# Substitutions in a minibinder against a HigA family antidote protein

Target, a HigA family addiction module antidote protein from Pseudomonadota: MEKSDMSVFEPMRPMERCPSHPGALLDELIPATGKTKVEIANLLGISRQQLYDIIREKKPVSPAVAARLGKMFGDGAAIWLRTQAAYDAWHAEREVDVSAIPRLHAA

Starting design, an 82-residue helical minibinder: SKEFEKFIKKELDELREIVEKEVKDEETKNALKIAVIALQIALRKGDLINFLIRILDFIEFAKKKGNKKSYEKAKKILKAVQ

The predicted pose of the binder on its target:
Amino acid sequence: MEKSDMSVFEPMRPMERCPSHPGALLDELIPATGKTKVEIANLLGISRQQLYDIIREKKPVSPAVAARLGKMFGDGAAIWLRTQAAYDAWHAEREVDVSAIPRLHAA
Amino acid sequence: SKEFEKFIKKELDELREIVEKEVKDEETKNALKIAVIALQIALRKGDLINFLIRILDFIEFAKKKGNKKSYEKAKKILKAVQ
């Protein structure tokens, strides 16, 4: 069955739309747990400020925080790091001046 | 489209039901239920990149845990989105 109507994603083609920072997802996932952000920070073993900085997209999810989130939500650290990497790559490709970097080819 | 989004929403609801009914290990069940919620959030945000990341992760996790029905449903969802 061909159901590949991408129109729900059309104005947000993968490389044109900034993928969500993992903090934005976390901000919406926390209410689904029935816990407050304060409770989540305590359970993660991080400060409230550290959690808020991630949710507000001021700080990345570090490998250490990814491990804690992966344990808490049960799907491991890797998904949180991949989420962060997609966000970072989108920004790097648009914000870093690479015009002086040559394209290399395999010999 | 509005109909495609409605279709995927229904498919994710069914995936959640499969997880609830078919996954016996409580820890695995809870993780997969949370993973479906993350997929629902990505769909609502129109975030294809995160949706693809998370559906692929769901598929791998379901396969690793031997949850055939949720694995097969998630693969169908992936194909529909691609």

The site combines a hydrophobic patch on the target's helices (Leu25, Leu29, Phe73, Ile79, Trp80), nearby polar residues (Glu28, Asp75, Arg82, Thr83) and a loop that includes Arg13, Pro19 and Ser20. The binder meets it mainly through its second and third helices and the loop joining them. All structures and binding outcomes here are computed predictions, not experimental observations.

Each candidate is made from the best design so far and compared with it. Substitutions are always in the binder and carry forward only where stated.

## Candidate 1

Asp47 to Glu, in the connecting loop, is predicted to bind worse. Glutamate keeps the hydrogen bonds to target Ser20, but both it and binder Ile49 lose their packing against target Pro19. The extra methylene may spoil a close fit between the loops.

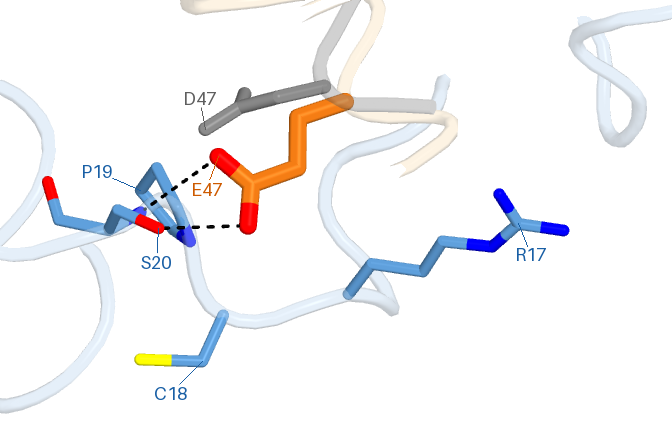
Asp47 to Glu beside target Pro19 and Ser20, with the old side chain gray, the new one orange and target residues blue. Only one of the repeated predictions is pictured each time, with dashes for its possible hydrogen bonds; only those that persist from model to model count as bonds in the text.

## Candidate 2

With Ile41 to Ala, in helix 2, predicted binding is reduced. Isoleucine lies against target Leu25 and Glu28, whereas alanine reaches only Glu28, probably leaving part of the hydrophobic patch uncovered.

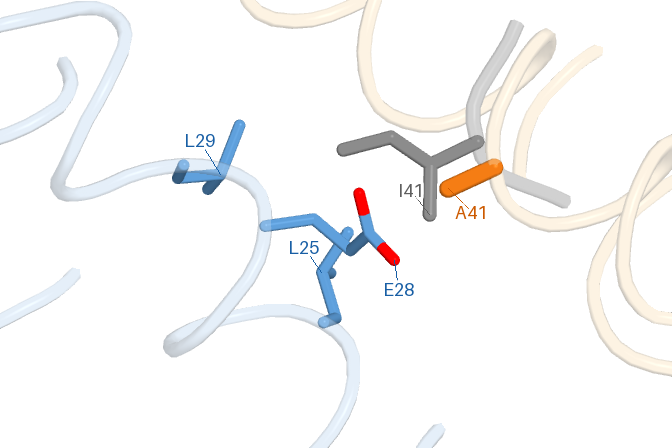
Ile41 to Ala near target Leu25 and Glu28.

## Candidate 3

Leu48 to Tyr and Phe61 to Leu, both in helix 3, are together predicted to stabilize the complex. Tyr48 keeps the contact with target Phe9 but loses Pro14, and Leu61 gives up a marginal contact with target Gly74. These contacts do not explain the gain, and neither substitution can be credited alone. Both carry forward.

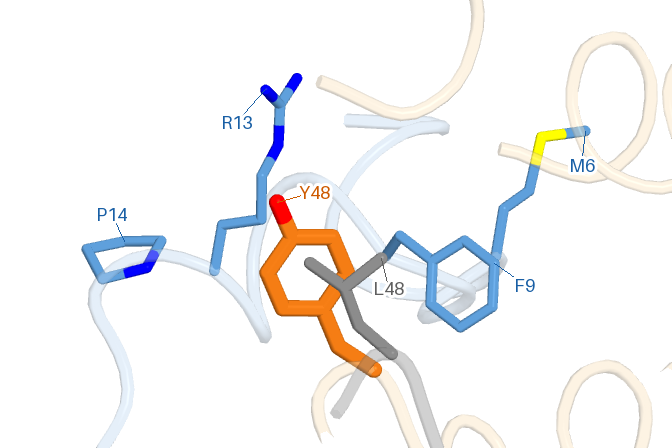
Leu48 to Tyr near target Phe9, Arg13 and Pro14.

## Candidate 4

Arg54 to Gly, in helix 3, is expected to reduce affinity sharply. Arginine rests on target Leu25 and Ile79 and hydrogen bonds to Thr83, while glycine only grazes Ile79. Binder Lys45 also loses its salt bridge to target Glu28. Removing the side chain probably leaves a gap, and glycine may weaken the helix.

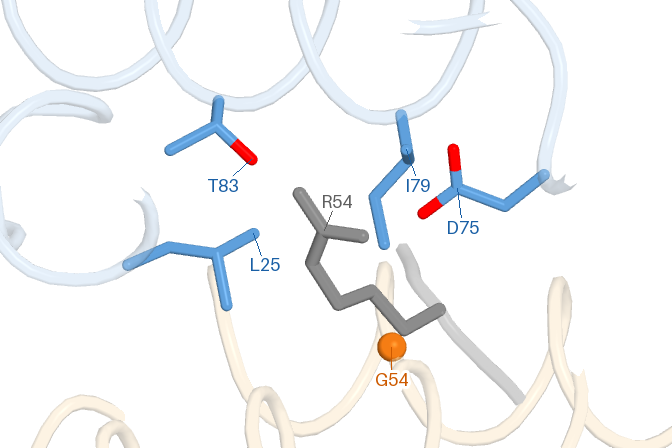
Arg54 to Gly among target Leu25, Ile79 and Thr83.

## Candidate 5

Asn30 to Thr, in helix 2, leaves predicted binding essentially unchanged. Neither side chain makes a lasting contact with the target, consistent with a peripheral position.

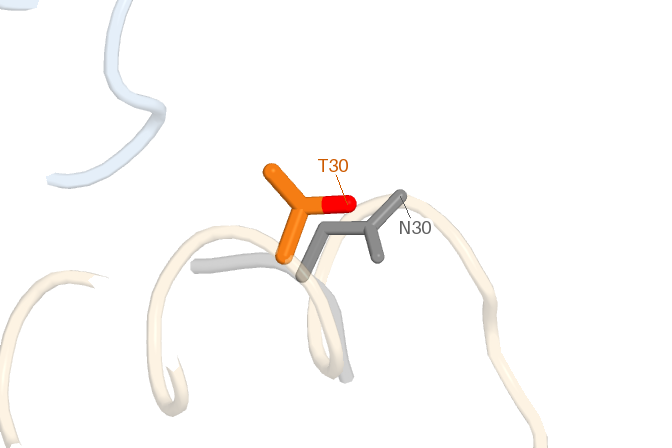
Asn30 to Thr, with no target residue near enough to be drawn.

## Candidate 6

Ala35 to Tyr with Ile37 to Val, both in helix 2, is predicted to destabilize the complex greatly. Val37 retains the contact with target Leu29. Unlike alanine, Tyr35 reaches the target, touching Asp75 and Ile79 and hydrogen bonding to the Asp75 backbone, but binder Arg54 loses target Leu25. The ring may crowd the interface, although the two effects are not separated.

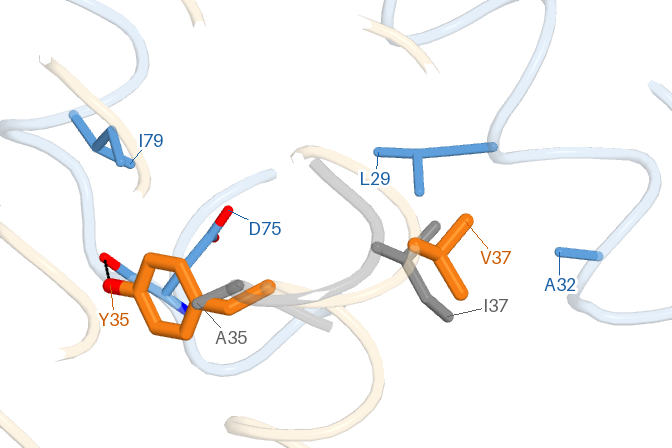
Ala35 to Tyr and Ile37 to Val with target Leu29, Ala32, Asp75 and Ile79.

## Candidate 7

Ile34 to Glu, in helix 2, is expected to hurt badly. Isoleucine sits against target Phe73, whereas the glutamate variant cannot be placed reliably on the target. A likely cause is the cost of burying a charge against a hydrophobic surface.

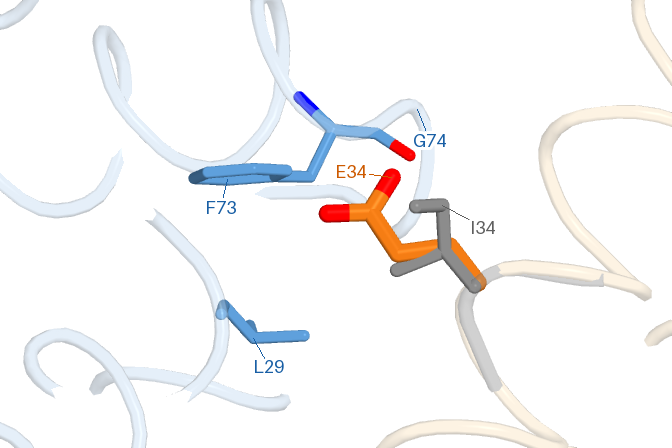
Ile34 to Glu, overlaid on the earlier design's pose, near target Leu29 and Phe73.

## Candidate 8

For Ile34 to Thr, predicted binding is improved. Threonine contacts target Leu29 in place of Phe73. Meanwhile, binder Arg54 trades its contacts with target Leu25 and Thr83 for a salt bridge to Asp75. Smaller and uncharged, yet still branched, threonine may let the helices settle differently without the penalty inferred for glutamate. Thr34 carries forward.

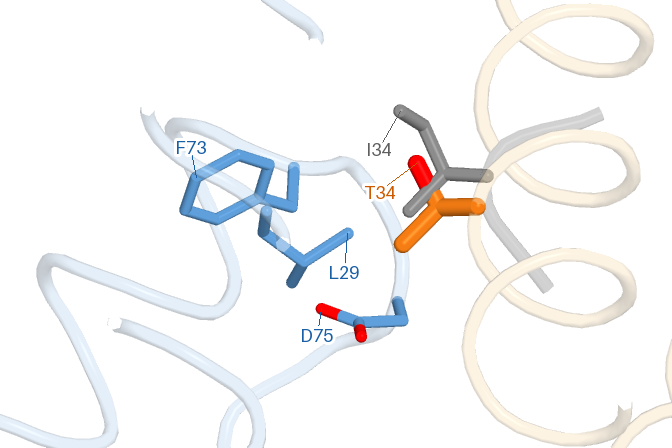
Ile34 to Thr near target Leu29, Phe73 and Asp75.

## Candidate 9

Arg54 to Ala is predicted to bind far worse. The salt bridge to target Asp75 disappears and little contact with Ile79 remains. Binder Asp47 and Asp57 also lose salt bridges to target Arg17 and Arg82, respectively. Since alanine favors helices, missing side-chain contacts probably account for much of the loss with glycine too.

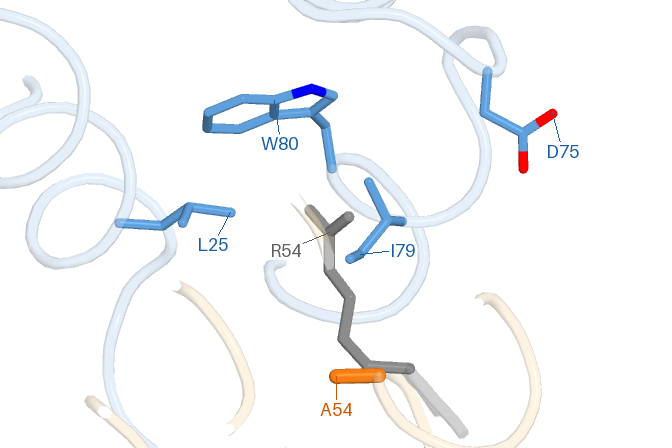
Arg54 to Ala near target Asp75 and Ile79.

## Candidate 10

Arg54 to Trp is expected to enhance affinity. Tryptophan forgoes the salt bridge to target Asp75, but spans Leu25, Ile79 and Trp80 and hydrogen bonds to Thr83. The indole appears to suit a hydrophobic surface with a polar edge, even though binder Asp57 now lies near the similarly charged target Asp75. Trp54 carries forward.

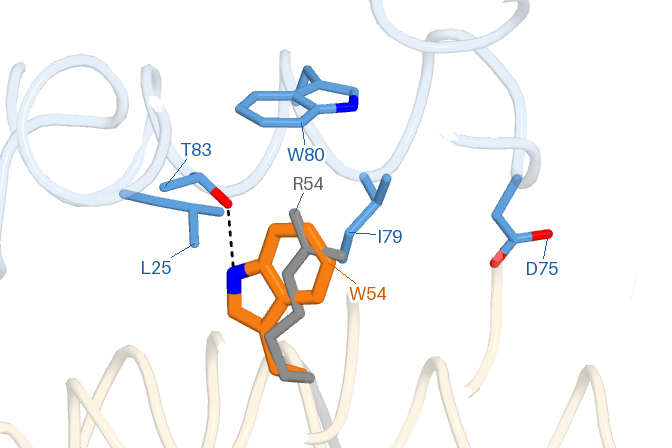
Arg54 to Trp among target Leu25, Asp75, Ile79, Trp80 and Thr83.

## Candidate 11

Asn30 to Thr, now alongside Thr34 and Trp54, makes no appreciable difference to predicted binding. Threonine rests on target Phe73, which asparagine only brushes, but this edge contact seems to add little.

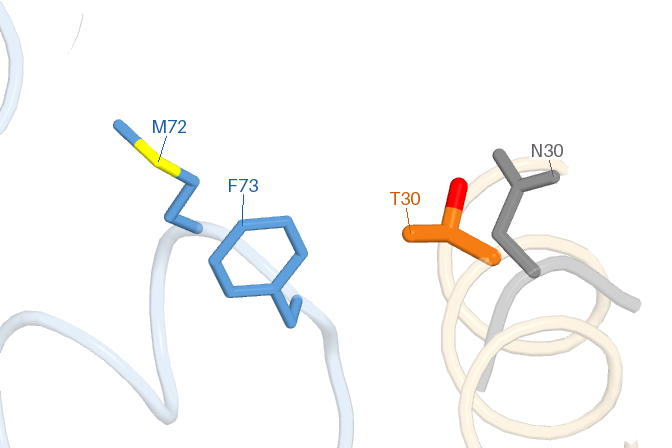
Asn30 to Thr beside target Met72 and Phe73.

## Candidate 12

Glu5 to Lys, in helix 1, combined with Ile37 to Val leaves predicted affinity about level. Position 5 has no stable target contact with either charge, and valine preserves the packing on target Leu29. This tolerance suggests that Tyr35 caused the loss in candidate 6, though the background differs.

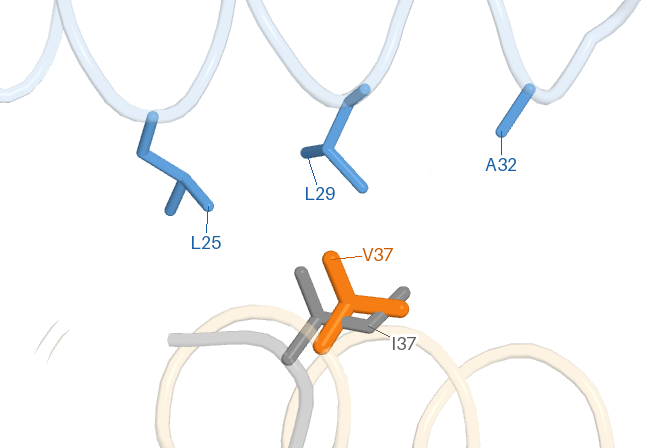
Ile37 to Val near target Leu25, Leu29 and Ala32.

## Candidate 13

Lys64 to Arg, in helix 3, is expected neither to help nor to hurt. Lysine has no consistent target partner, while arginine forms a salt bridge with target Asp75. The cost of shedding water from both charges may offset their attraction.

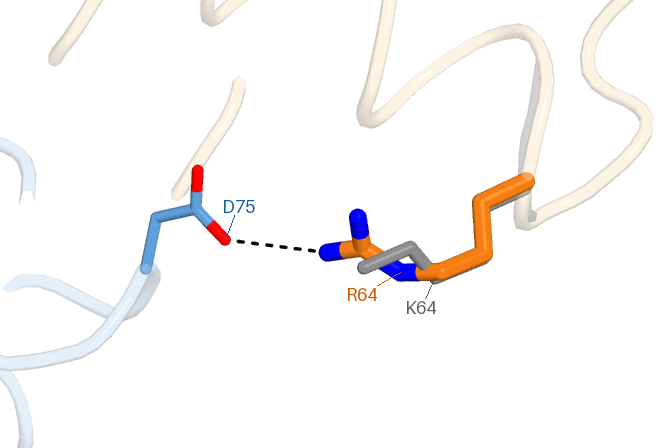
Lys64 to Arg with target Asp75.

## Candidate 14

With Trp54 to Phe, predicted binding is greatly reduced. Phenylalanine still covers target Leu25 and Ile79, but loses Trp80 and cannot hydrogen bond to Thr83. An aromatic ring alone appears insufficient: tryptophan and arginine both offer greater reach and a hydrogen-bond donor.

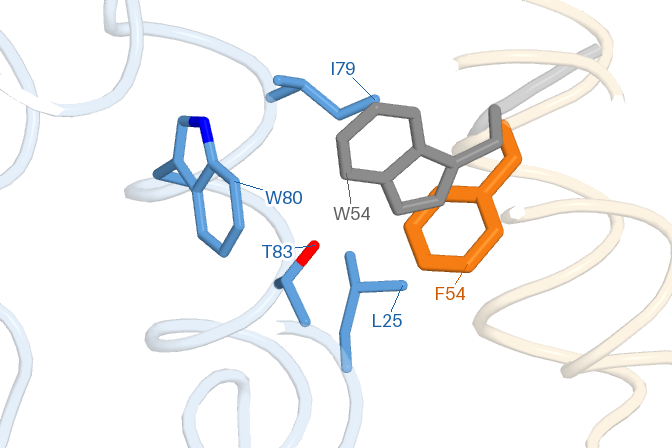
Trp54 to Phe among target Leu25, Ile79, Trp80 and Thr83.

## Candidate 15

Asn50 to Gly, in helix 3, is predicted to destabilize the complex. The hydrogen bond to the backbone of target Ser20 is lost, and binder Trp54 no longer touches target Trp80. Asparagine may both anchor the target loop and help position the tryptophan one turn away.

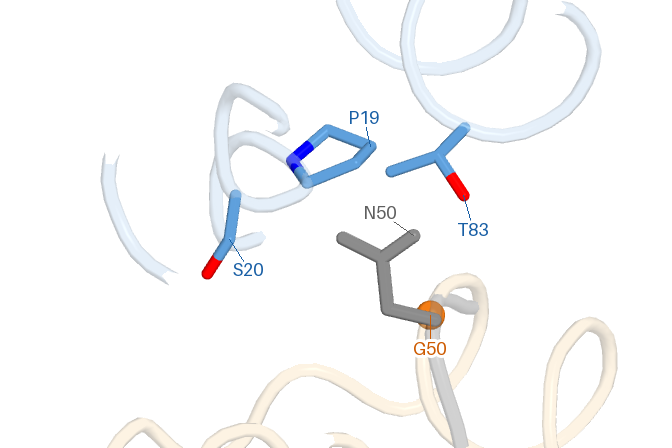
Asn50 to Gly near target Pro19, Ser20 and Thr83.

## Candidate 16

When Asn30 to Thr is paired with Ile37 to Val, predicted binding is about the same. Thr30 firms up a faint contact with target Phe73, and Val37 stays on target Leu29. Binder Tyr48 and Trp54 lose contact with target Arg13 and Trp80, respectively, at no evident net cost, so the Trp80 contact alone may not be decisive.

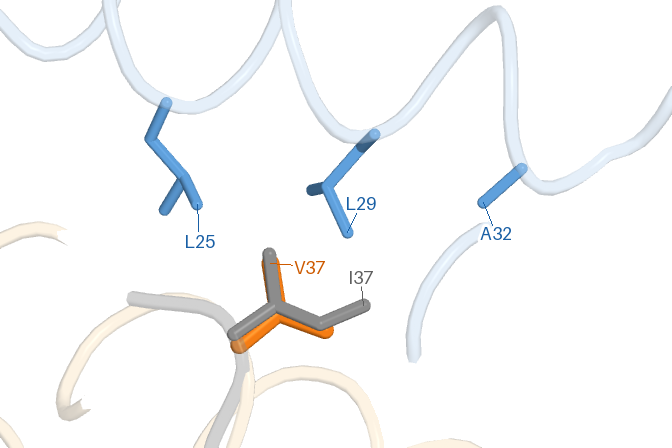
Ile37 to Val beside target Leu25, Leu29 and Ala32.

## Final design and target preferences

The best design overall is candidate 10, carrying Thr34, Tyr48, Trp54 and Leu61. Its interface is modelled with confidence, and it is predicted to bind far better than the starting design.

Final sequence: SKEFEKFIKKELDELREIVEKEVKDEETKNALKTAVIALQIALRKGDYINFLIWILDFIELAKKKGNKKSYEKAKKILKAVQ

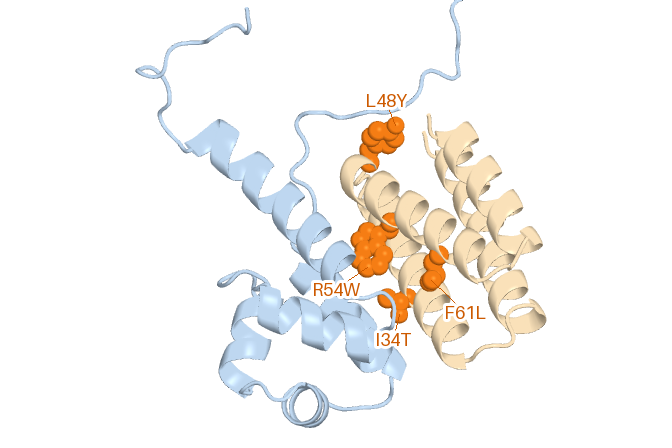
The final complex, with the target pale blue, the binder pale orange and side chains that differ from the start as orange spheres.

The predictions favor a large side chain with a hydrogen-bond donor at binder position 54, best met by tryptophan, which covers target Leu25, Ile79 and Trp80 and bonds to Thr83. Along helix 2, they favor uncharged threonine at 34 against target Leu29 and Phe73, and isoleucine over alanine at 41 near target Glu28. Position 37 appears to accept isoleucine or valine.

At the target's Pro19 and Ser20, the short polar side chains of binder Asp47 and Asn50 are preferred. Binder Tyr48, which ends up hydrogen bonded to target Arg13, is supported only jointly with Leu61. Added peripheral contacts at 30 and 64 bring no clear predicted benefit.

The predictions argue against glycine, alanine or phenylalanine at 54, a negative charge at 34, lengthening 47, removing the side chain at 50 and, less certainly, a bulky ring at 35.